# An antibody Fv against a *Pyrococcus* VapC toxin

The target is a VapC family toxin from a type II toxin-antitoxin system of *Pyrococcus kukulkanii*, possibly a single domain of it. The binder is an antibody Fv with a heavy chain (HC) and a light chain (LC), each numbered sequentially. Structures and outcomes here are computed: a score for the predicted interface judges each step, and nothing is assayed.

Target sequence: MYDVNVFIYWLTSHPEFGKKAKMWIKRMERGGEYITSSLTLYEVAVIISGLVNKSLRDREFLEKTLTPLLEIQNLRIEPLLKQDFVNALSIAKKYKLDLEDSLHLSRGN

Starting Fv: VH: DVHLQESGPGLVKPSQSLSLTCYVTGYDIDQFRELTWIRQFPGNKLEWMGYINLFGPINYNPSLKNRISITRDTSKNQFFLKLNSVTAEDTASYYCAATKEIPSNAKEYWGQGTTLTVSS VL: QIVLTQSPAIMSASPGEKVTLTCSASSTVDTELLYWYQQKPGSSPKLWIYSTSKLASGVPARFSGSGSGTSYSLTISSLEAEDGASYFCHQDYTNPDTFGGGTKLEIK

Modelled complex:
Amino acid sequence: MYDVNVFIYWLTSHPEFGKKAKMWIKRMERGGEYITSSLTLYEVAVIISGLVNKSLRDREFLEKTLTPLLEIQNLRIEPLLKQDFVNALSIAKKYKLDLEDSLHLSRGN
Amino acid sequence: DVHLQESGPGLVKPSQSLSLTCYVTGYDIDQFRELTWIRQFPGNKLEWMGYINLFGPINYNPSLKNRISITRDTSKNQFFLKLNSVTAEDTASYYCAATKEIPSNAKEYWGQGTTLTVSS
Amino acid sequence: QIVLTQSPAIMSASPGEKVTLTCSASSTVDTELLYWYQQKPGSSPKLWIYSTSKLASGVPARFSGSGSGTSYSLTISSLEAEDGASYFCHQDYTNPDTFGGGTKLEIK
């Protein structure tokens, strides 16, 4: 189970939730293997870019945002596959969800 | 190789503002997760004052919120503290610090500190 | 805010002794967000222990940390002369961050 907001609060040092997010990231690194999807990387970049008014073409911004996520110990980032989109189309139609929510559900997130 | 150095006036009169600069060499300040100011009073008590996150969000100690401003200039590789309406109780050594907060790499870099006296 | 209490304020010990410094919190602190700093006279504080028990880079293996909830400690298994310093606990669990009042460890 992953939570995009945990990564966002952690990376931005959110004044209310950032400390708890940091606690969860540190616990993740203590043991076990945690799994998230490559969709999470995209979502974090998009959300933070909107919060700080930066373009997704800004290479420096992308590096500062994504590198910390890629360096988290015990976090495996799995690819988003063609079949995940096939499943997501069915889920989006059946449950009237947008694409991002449907992709998360198709991955079992 | 990372070095931080505080600079300021040393003496400030009551009711005025104190302004401090942290000069950073050996690393770009926009690569640190947090840029922080801490002060240490006579008697060695430490007080966290606030920080600025590399993406811009700022967090201040609530006891200072109406008097404190933390800013940065990435082109000069410097960050700043301004504290308004000072009194003798603001006399302390002031430290700047910078944190690389990746969970598996807990590294902090501190300046040497600069003493700021508030006196008539 | 969380108040961190360190007692005693001054402690003396001889080289080779085992030393334990304590930090008591006014309410629960998560073990991942409890830190220790070492400060020698004329120098800034240095991060010494993080996440309650993990040693910062360059910290000798004779140092250890433990604790949970409201009770935390830093232990030096065999004191060396260079360990004379003030030690501060610090919590980053609630805003504002707070430090303990410190324990000055003096070498006999």
């Amino acid at each position: 189970m992953y939570d995009v907001n945990v990564f966002i609060y952690w990376l931005t040092s959110h004044p209310e939730f950032g400390k708890k997010a940091k606690m969860w990231i540190k616990r993740m690194e203590r043991g076990g293997e945690y799994i998230t999807s490559s969709l999470t990387l995209y979502e974090v970049a998009v959300i933070i870019s909107g919060l700080v008014n930066k373009s997704l073409r800004d290479r420096e911004f992308l590096e500062k945002t994504l590198t910390p996520l890629l360096e988290i110990q015990n976090l495996r980032i799995e690819p988003l596959l063609k079949q995940d989109f096939v499943n997501a189309l069915s889920i989006a139609k059946k449950y009237k969800l947008d694409l991002e929510d449907s992709l998360h559900l198709s991955r079992g997130n | 190789d990372v070095h931080l150095q505080e600079s300021g006036p040393g003496l400030v009169k009551p009711s005025q503002s104190l302004s401090l600069t942290c000069y950073v060499t050996g690393y770009d300040i926009d690569q640190f997760r947090e840029l922080t100011w801490i002060r240490q009073f006579p008697g060695n008590k430490l007080e966290w004052m606030g920080y600025i996150n590399l993406f811009g969000p700022i967090n201040y100690n609530p006891s200072l919120k109406n008097r404190i401003s933390i800013t940065r200039d990435t082109s000069k590789n410097q960050f700043f503290l301004k504290l308004n309406s000072v009194t003798a109780e603001d006399t302390a050594s002031y430290y700047c610090a910078a944190t690389k907060e990746i969970p598996s790499n807990a590294k902090e870099y501190w300046g040497q500190g600069t003493t700021l006296t508030v006196s008539s | 805010q969380i108040v961190l209490t360190q007692s005693p304020a001054i402690m003396s010990a001889s080289p080779g002794e085992k030393v334990t410094l304590t930090c008591s919190a006014s309410s629960t602190v998560d073990t991942e967000l409890l830190y220790w700093y070492q400060q020698k006279p004329g120098s800034s504080p240095k991060l010494w222990i993080y996440s309650t028990s993990k040693l910062a880079s360059g910290v000798p293996a004779r140092f250890s940390g433990s604790g949970s909830g409201t009770s935390y400690s830093l232990t030096i298994s065999s004191l060396e002369a260079e360990d004379g310093a003030s030690y501060f606990c610090h919590q980053d669990y609630t805003n504002p961050d707070t430090f303990g009042g410190g324990t000055k460890l003096e070498i006999k």

The site has three parts. Target W10, L11 and T12 end a helix that runs into the S13 to P15 loop. A basic helical stretch follows, with K19, K22, K26, R27 and R30 around M23. On another side lie I48, F61, K64 and T65. The HC reaches all three parts, while the LC faces the basic helix. Each step mutates the running best, initially the starting Fv.

## CDR-H2 and CDR-H3

Step 1 makes HC N53R, which is far inferior to the start by the score. The asparagine, in CDR-H2, hydrogen bonds to target S13 and the L11 backbone while resting against T12 and S13. With arginine, the model cannot place the Fv with confidence. A long, charged side chain probably cannot reproduce such short-range bonds.

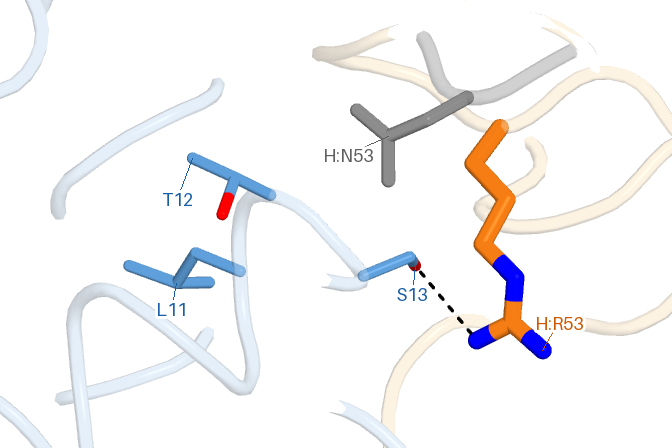
HC N53R beside target L11, T12 and S13, with the old side chain gray, the new one orange and target residues blue. Here and below, any dashes link polar atoms that lie close in one sampled model; the discussion ignores those that don't recur across predictions.

Step 2 combines HC N59D, HC S104I and LC D92Y, and the score rates it inferior. HC D59 settles onto target P15. HC I104 lies against target E29, without the serine's backbone hydrogen bond to it or its contact with Q73. LC Y92 still meets target K19 and K22 but gives up both salt bridges. Losing those charge pairs is a plausible cost, though the three effects cannot be separated.

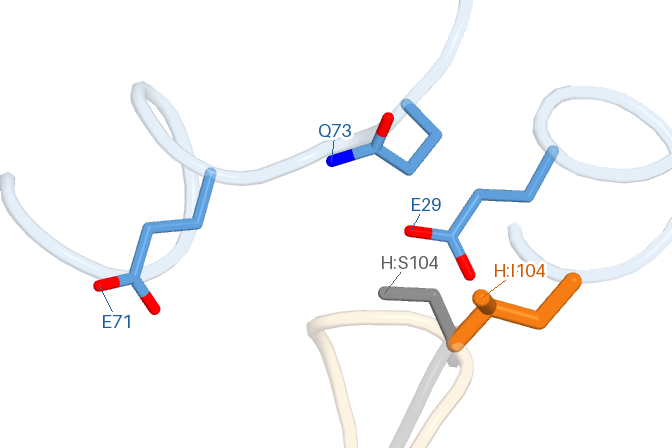
HC S104I with target E29, E71 and Q73.

In step 3, HC P103A alone is superior by the score and becomes the running best. The CDR-H3 proline touches target W10, I25 and E29, whereas alanine keeps only W10. New hydrogen bonds appear elsewhere: HC Q31 to target E60, the HC D30 backbone to target K64, and HC N59 to the target S13 backbone. Removing the rigid ring may let the loop relax and the HC reseat.

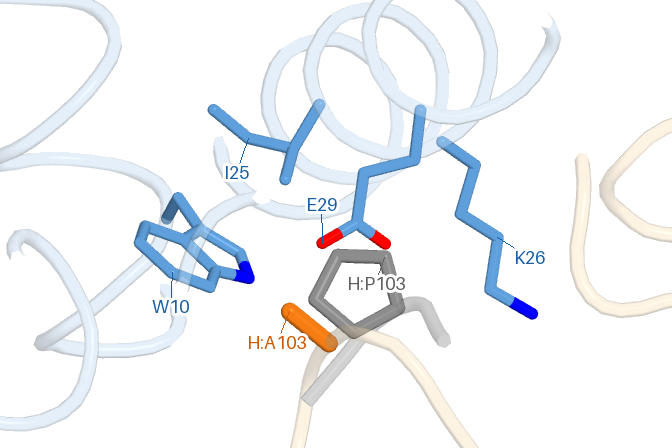
HC P103A with target W10, I25, K26 and E29.

## The light chain along the basic helix

The step 4 pair, LC L33W and S51P, is inferior by the score. Tryptophan covers the same target residues as leucine, K22, M23 and K26, so its bulk reaches nothing new. Proline loses the serine's faint contact with target K26. Nearby, LC D30 leaves target M23 and gains a salt bridge to R30, while LC T31 loses its hydrogen bond to R30. Either mutation could be shifting CDR-L1.

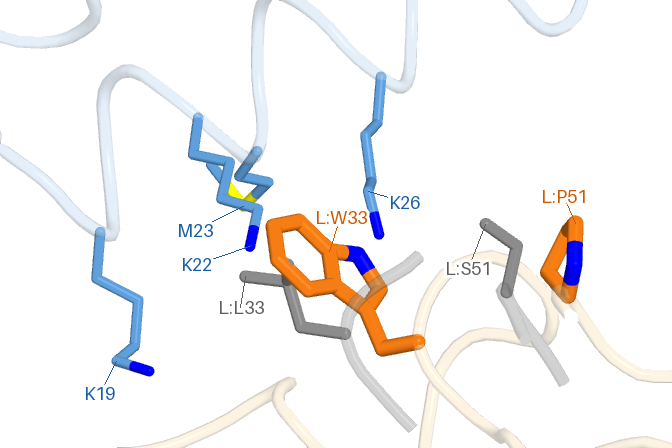
LC L33W and S51P with target K19, K22, M23 and K26.

LC K54R, in step 5, leaves the score about level and is not kept. This CDR-L2 lysine has no lasting contact, and arginine only grazes target R30. The LC T31 bond to target R30 and the LC Y93 contact with target M23 disappear without evident cost. The swap conserves charge at the rim, which may explain the indifference.

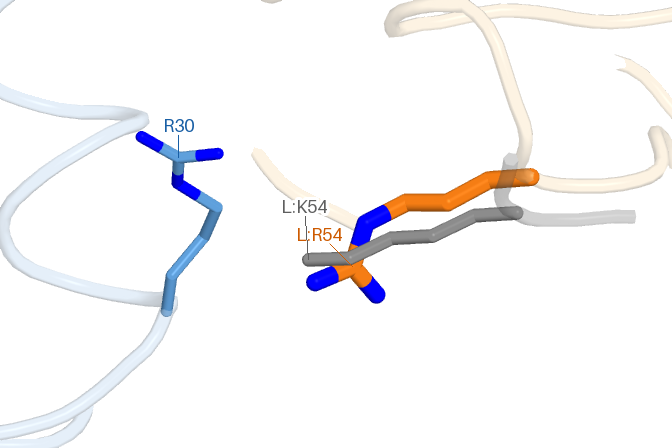
LC K54R with target R30.

## The heavy chain around target W10, S13 and K64

Step 6 introduces HC R33K, HC S104E and LC T94S, and the result is far inferior by the score. In the running best, HC R33 bonds to the target K64 backbone and leans on P68; lysine just brushes P68. HC E104 gives up the backbone bond to target E29 for marginal contact with K26 and R30. LC residue 94 skims target K19 either way. HC D30 and Q31 also lose their hydrogen bonds, suggesting a loosened CDR-H1, but no single mutation can be blamed.

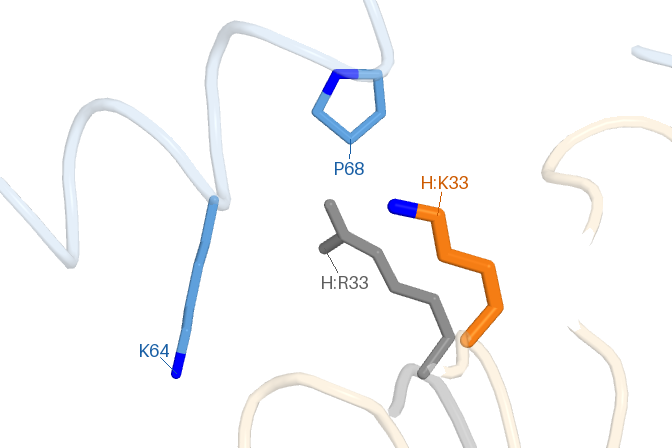
HC R33K with target K64 and P68.

The score finds step 7, HC F55L with LC T31Y and Y93F, inferior. The HC F55 ring nests among target L11, T12, I48, V52, F61, K64 and T65, while leucine reaches only L11 and K64. LC Y31 replaces a hydrogen bond to target R30 with packing, and LC F93 has only a light touch on target K19 and M23. Underfilling the largely hydrophobic pocket is a likely contributor, although F55L is not tested alone.

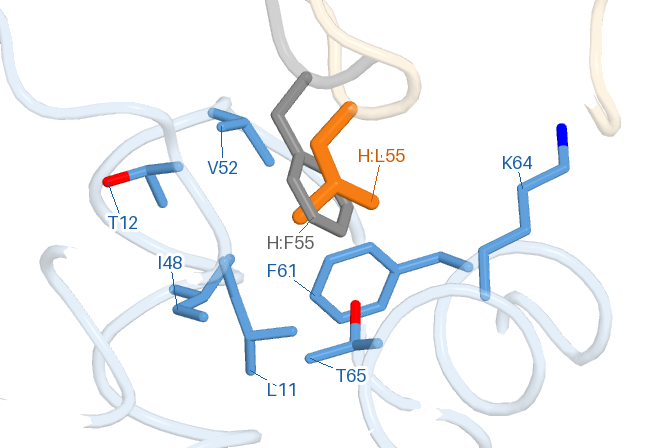
HC F55L with target L11, T12, I48, V52, F61, K64 and T65.

Step 8 brings HC R33E, HC N59Y and LC D30W, a set that is inferior by the score. HC E33 loses the bond to the target K64 backbone. HC Y59 keeps a bond to the target S13 backbone but moves its packing from P15 to S13. LC W30 lies on target K20 and M23 and forfeits the aspartate's salt bridge with R27. HC E34 also loses its bond to target S13. The added aromatic surface seems not to repay the lost polar contacts.

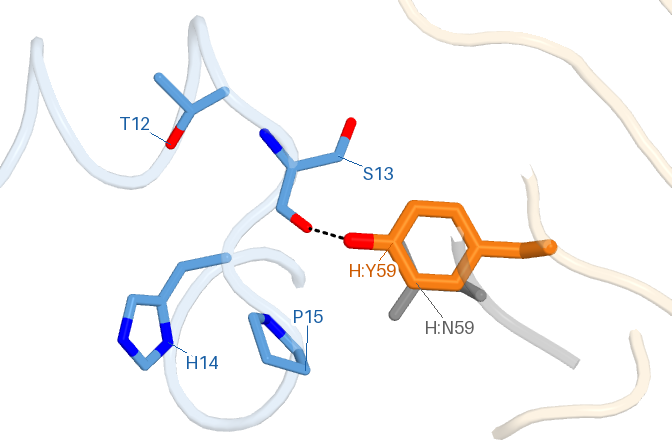
HC N59Y with target T12, S13, H14 and P15.

With HC Y51R and LC T94D, step 9 comes out far inferior by the score. The CDR-H2 tyrosine rests on target S13, whereas arginine leaves that contact and brings a positive charge close to target K19. LC residue 94 stays at the fringe of K19. Lost packing and charge repulsion offer a reasonable explanation, though the pair is only tested together.

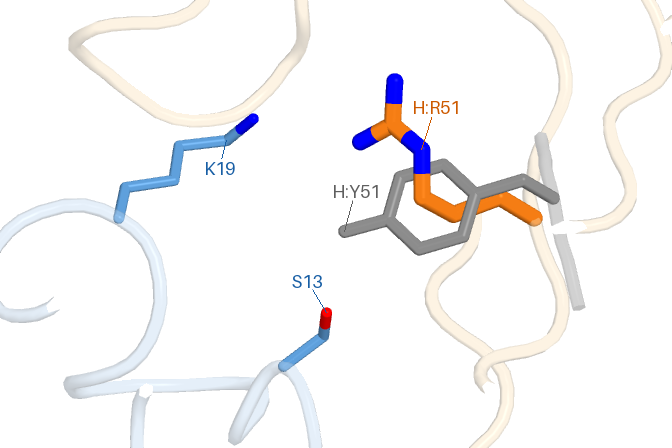
HC Y51R with target S13 and K19.

Step 10 pairs HC I102T with LC T94E and is superior by the score, so both mutations join the running best. HC I102 sits on target W10 and L11, with a backbone bond to W10; threonine instead makes a backbone bond to target K26. LC E94 remains marginal to target K19. Around the target loop, HC Y51 gains a bond to the S13 backbone, HC N53 gains one to the T12 backbone, and HC E34 presses on S13, although HC N59 loses its bond there. A closer fit to this loop may underlie the gain, which cannot be assigned to either mutation.

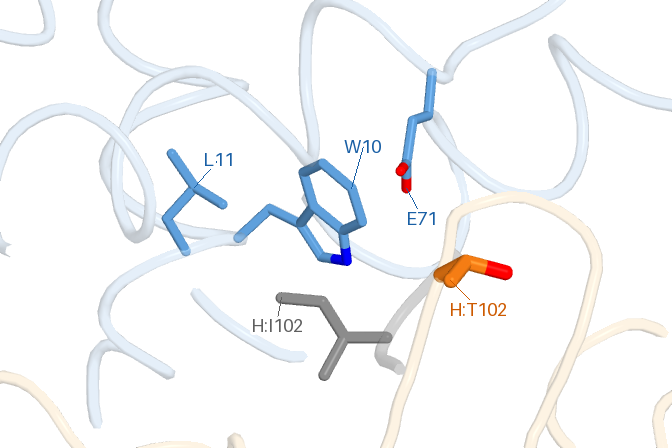
HC I102T with target W10, L11 and E71.

HC N53Y and T102R, in step 11, are far inferior by the score. No reliable binding mode is predicted, so the asparagine's bonds to target L11, T12 and S13 and the threonine's bond to target K26 have no visible replacements. As in step 1, a large residue at HC 53 may not fit, and arginine at HC 102 could also be repelled by the basic helix.

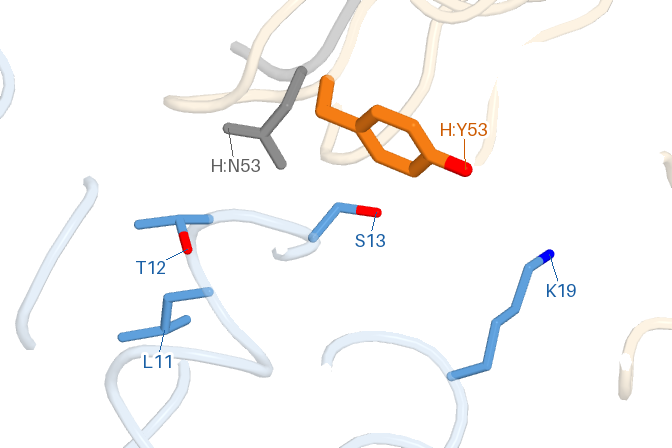
HC N53Y with target L11, T12, S13 and K19.

## CDR-L1, CDR-L3 and CDR-H1

Step 12 makes LC E32D and D92Q, and the score marks it inferior. The shorter LC D32 keeps the salt bridge to target R30 and contact with K26, but no longer lies against R30. Neutral LC Q92 exchanges salt bridges with target K19 and K22 for hydrogen bonds. As in step 2, the result is consistent with a preference for an acid at LC 92, without isolating it.

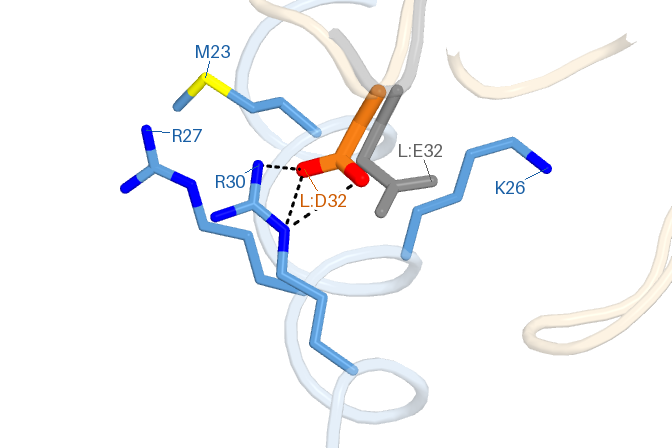
LC E32D with target M23, K26, R27 and R30.

In step 13, HC Q31S, HC R33K and LC T31I together are superior by the score, and all three are carried forward. HC S31 drops the glutamine's bond to target E60. HC R33 by now rests on target W10 and L11; lysine keeps both contacts and adds a hydrogen bond to the W10 backbone. LC I31 trades a hydrogen bond to target R30 for nonpolar contact with it, and the LC S51 backbone now bonds to R30. R33K is also part of step 6, so its effect may depend on its surroundings, or the accompanying mutations may decide both outcomes.

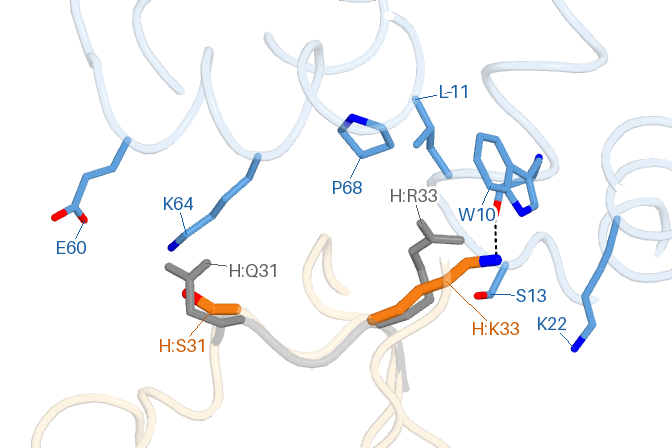
HC R33K and Q31S with target W10, L11, S13, K22, E60, K64 and P68.

Step 14, LC E94Y, is about even with the running best by the score and is not adopted. Both side chains only skim target K19. Since an acid and an aromatic ring fare alike, this CDR-L3 position appears to contribute little here.

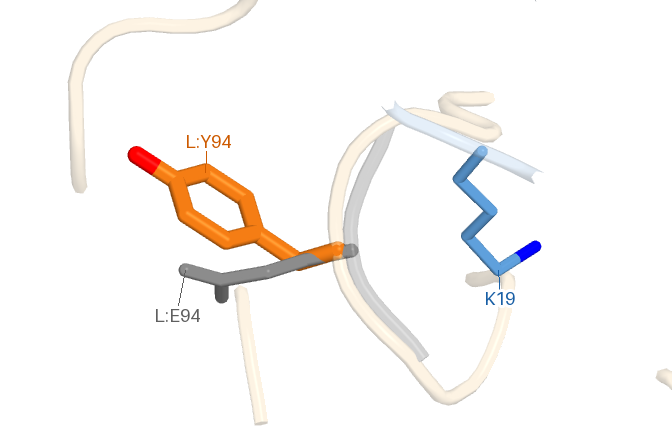
LC E94Y with target K19.

The score is also essentially unchanged by HC D30E in step 15, and aspartate stays. It makes a salt bridge and a backbone hydrogen bond to target K64, which glutamate hardly reaches. LC E32 meanwhile regains packing on target R30. That may compensate, or the K64 pairing may simply be dispensable.

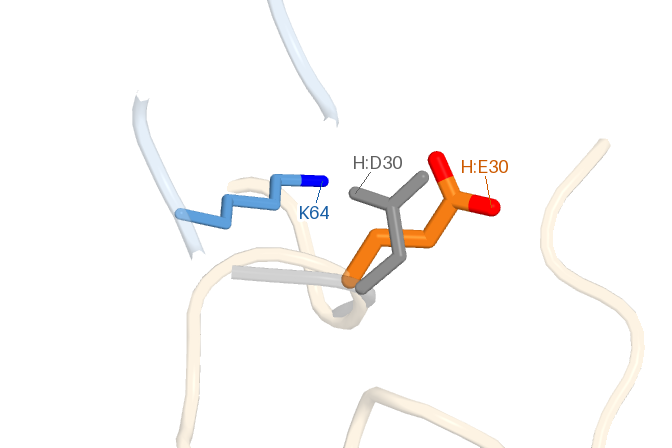
HC D30E with target K64.

## The S13 loop and the basic helix

Step 16 combines HC E34S, N53T and N59L, which prove far inferior by the score. HC S34 loses the glutamate's hold on target S13. HC T53 still touches S13 but makes none of the asparagine's hydrogen bonds, and HC L59 leaves target P15. HC Y51 lets go of S13 as well. Together the mutations dismantle the polar network around this loop, the probable reason for the drop.

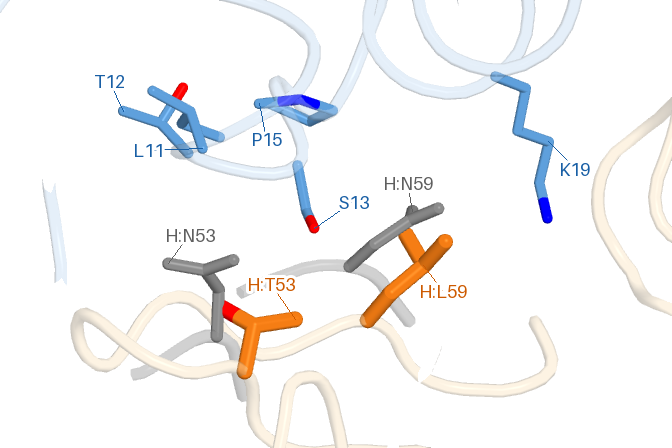
HC N53T and N59L with target L11, T12, S13, P15 and K19.

On its own, LC L33R in step 17 is far inferior by the score. Arginine keeps the leucine's contacts with target K22 and M23 but places its charge near K22 and K26. HC F55 and P57 also slip off target T12. Repulsion within the lysine cluster is the likely cause, perhaps aided by the greater bulk.

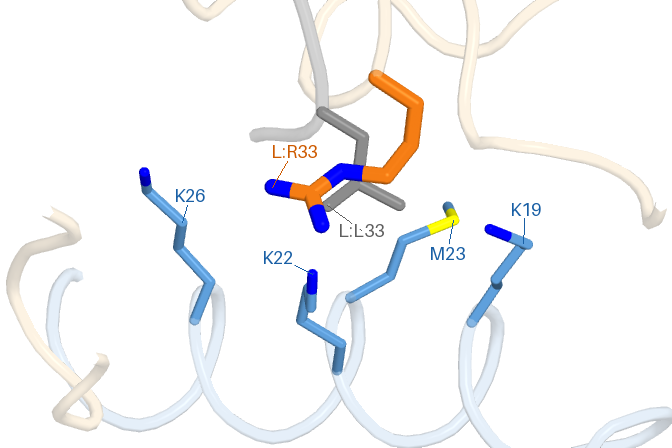
LC L33R with target K19, K22, M23 and K26.

Step 18 tests LC K54W, which the score ranks inferior. Tryptophan packs against target R30 and removes the lysine's like-charge approach to it, so the local contacts do not explain the result. Farther away, HC E34 and Y51 lose contacts with target S13 and HC F55 leaves K64. The large ring may tilt the Fv at the HC's expense.

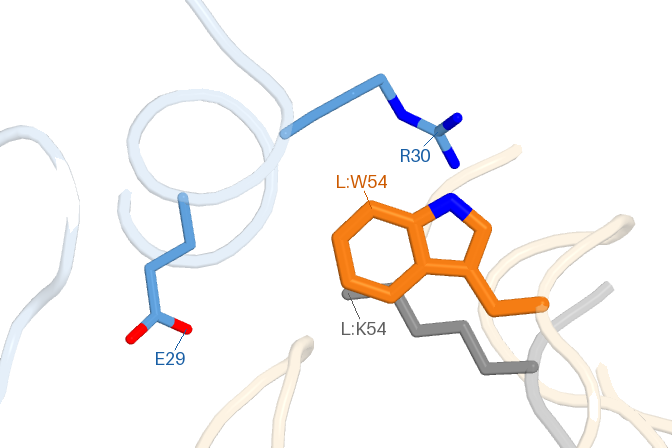
LC K54W with target E29 and R30.

## The complex as a whole

The overall best is the step 13 design, carrying HC Q31S, R33K, I102T and P103A with LC T31I and T94E. It is far superior to the start by the score, and its predicted interface is confident.

Final Fv: VH: DVHLQESGPGLVKPSQSLSLTCYVTGYDIDSFKELTWIRQFPGNKLEWMGYINLFGPINYNPSLKNRISITRDTSKNQFFLKLNSVTAEDTASYYCAATKETASNAKEYWGQGTTLTVSS VL: QIVLTQSPAIMSASPGEKVTLTCSASSTVDIELLYWYQQKPGSSPKLWIYSTSKLASGVPARFSGSGSGTSYSLTISSLEAEDGASYFCHQDYENPDTFGGGTKLEIK

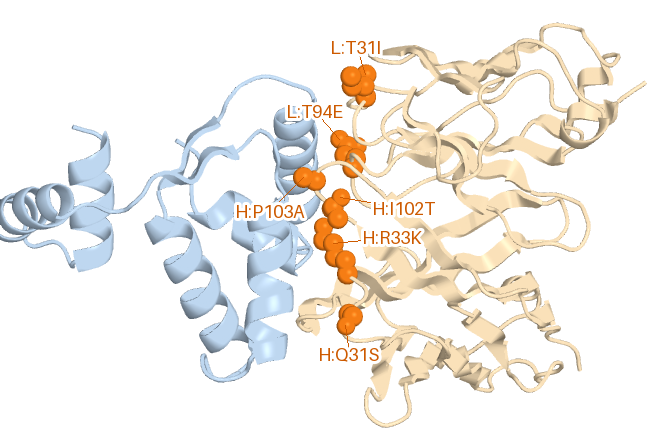
The final complex, with the target pale blue, the binder pale orange and side chains that differ from the start as orange spheres.

## What the target wants

At target L11 to S13, the predictions favor a precise hydrogen-bond network: a compact asparagine at HC 53, supported by HC E34 and Y51, with HC K33 reaching the W10 backbone. Every variant that replaces HC N53 is far inferior. The neighboring pocket, lined by target L11, I48, V52 and F61, appears to suit the aromatic ring of HC F55. In CDR-H3, alanine is favored over proline at HC 103, and the best design has a small polar threonine at HC 102.

Along the basic helix, the predictions favor acids around an uncharged center. HC E101 pairs with target K22 and K26, LC D92 with K19 and K22, LC D97 with K19, LC D30 with R27, and LC E32 with R30. Among them, LC L33 covers target K22 and M23, and LC I31 lies along R30. LC 94 tolerates glutamate or tyrosine, and HC 30 either acid.

The predictions argue against positive charge beside target K19, K22 and K26, against large residues at HC 53, and, less directly, against removing the acids. Extra aromatic bulk at the rim brings no predicted gain, and a new local contact is worth little if the HC loses its hold on the S13 loop.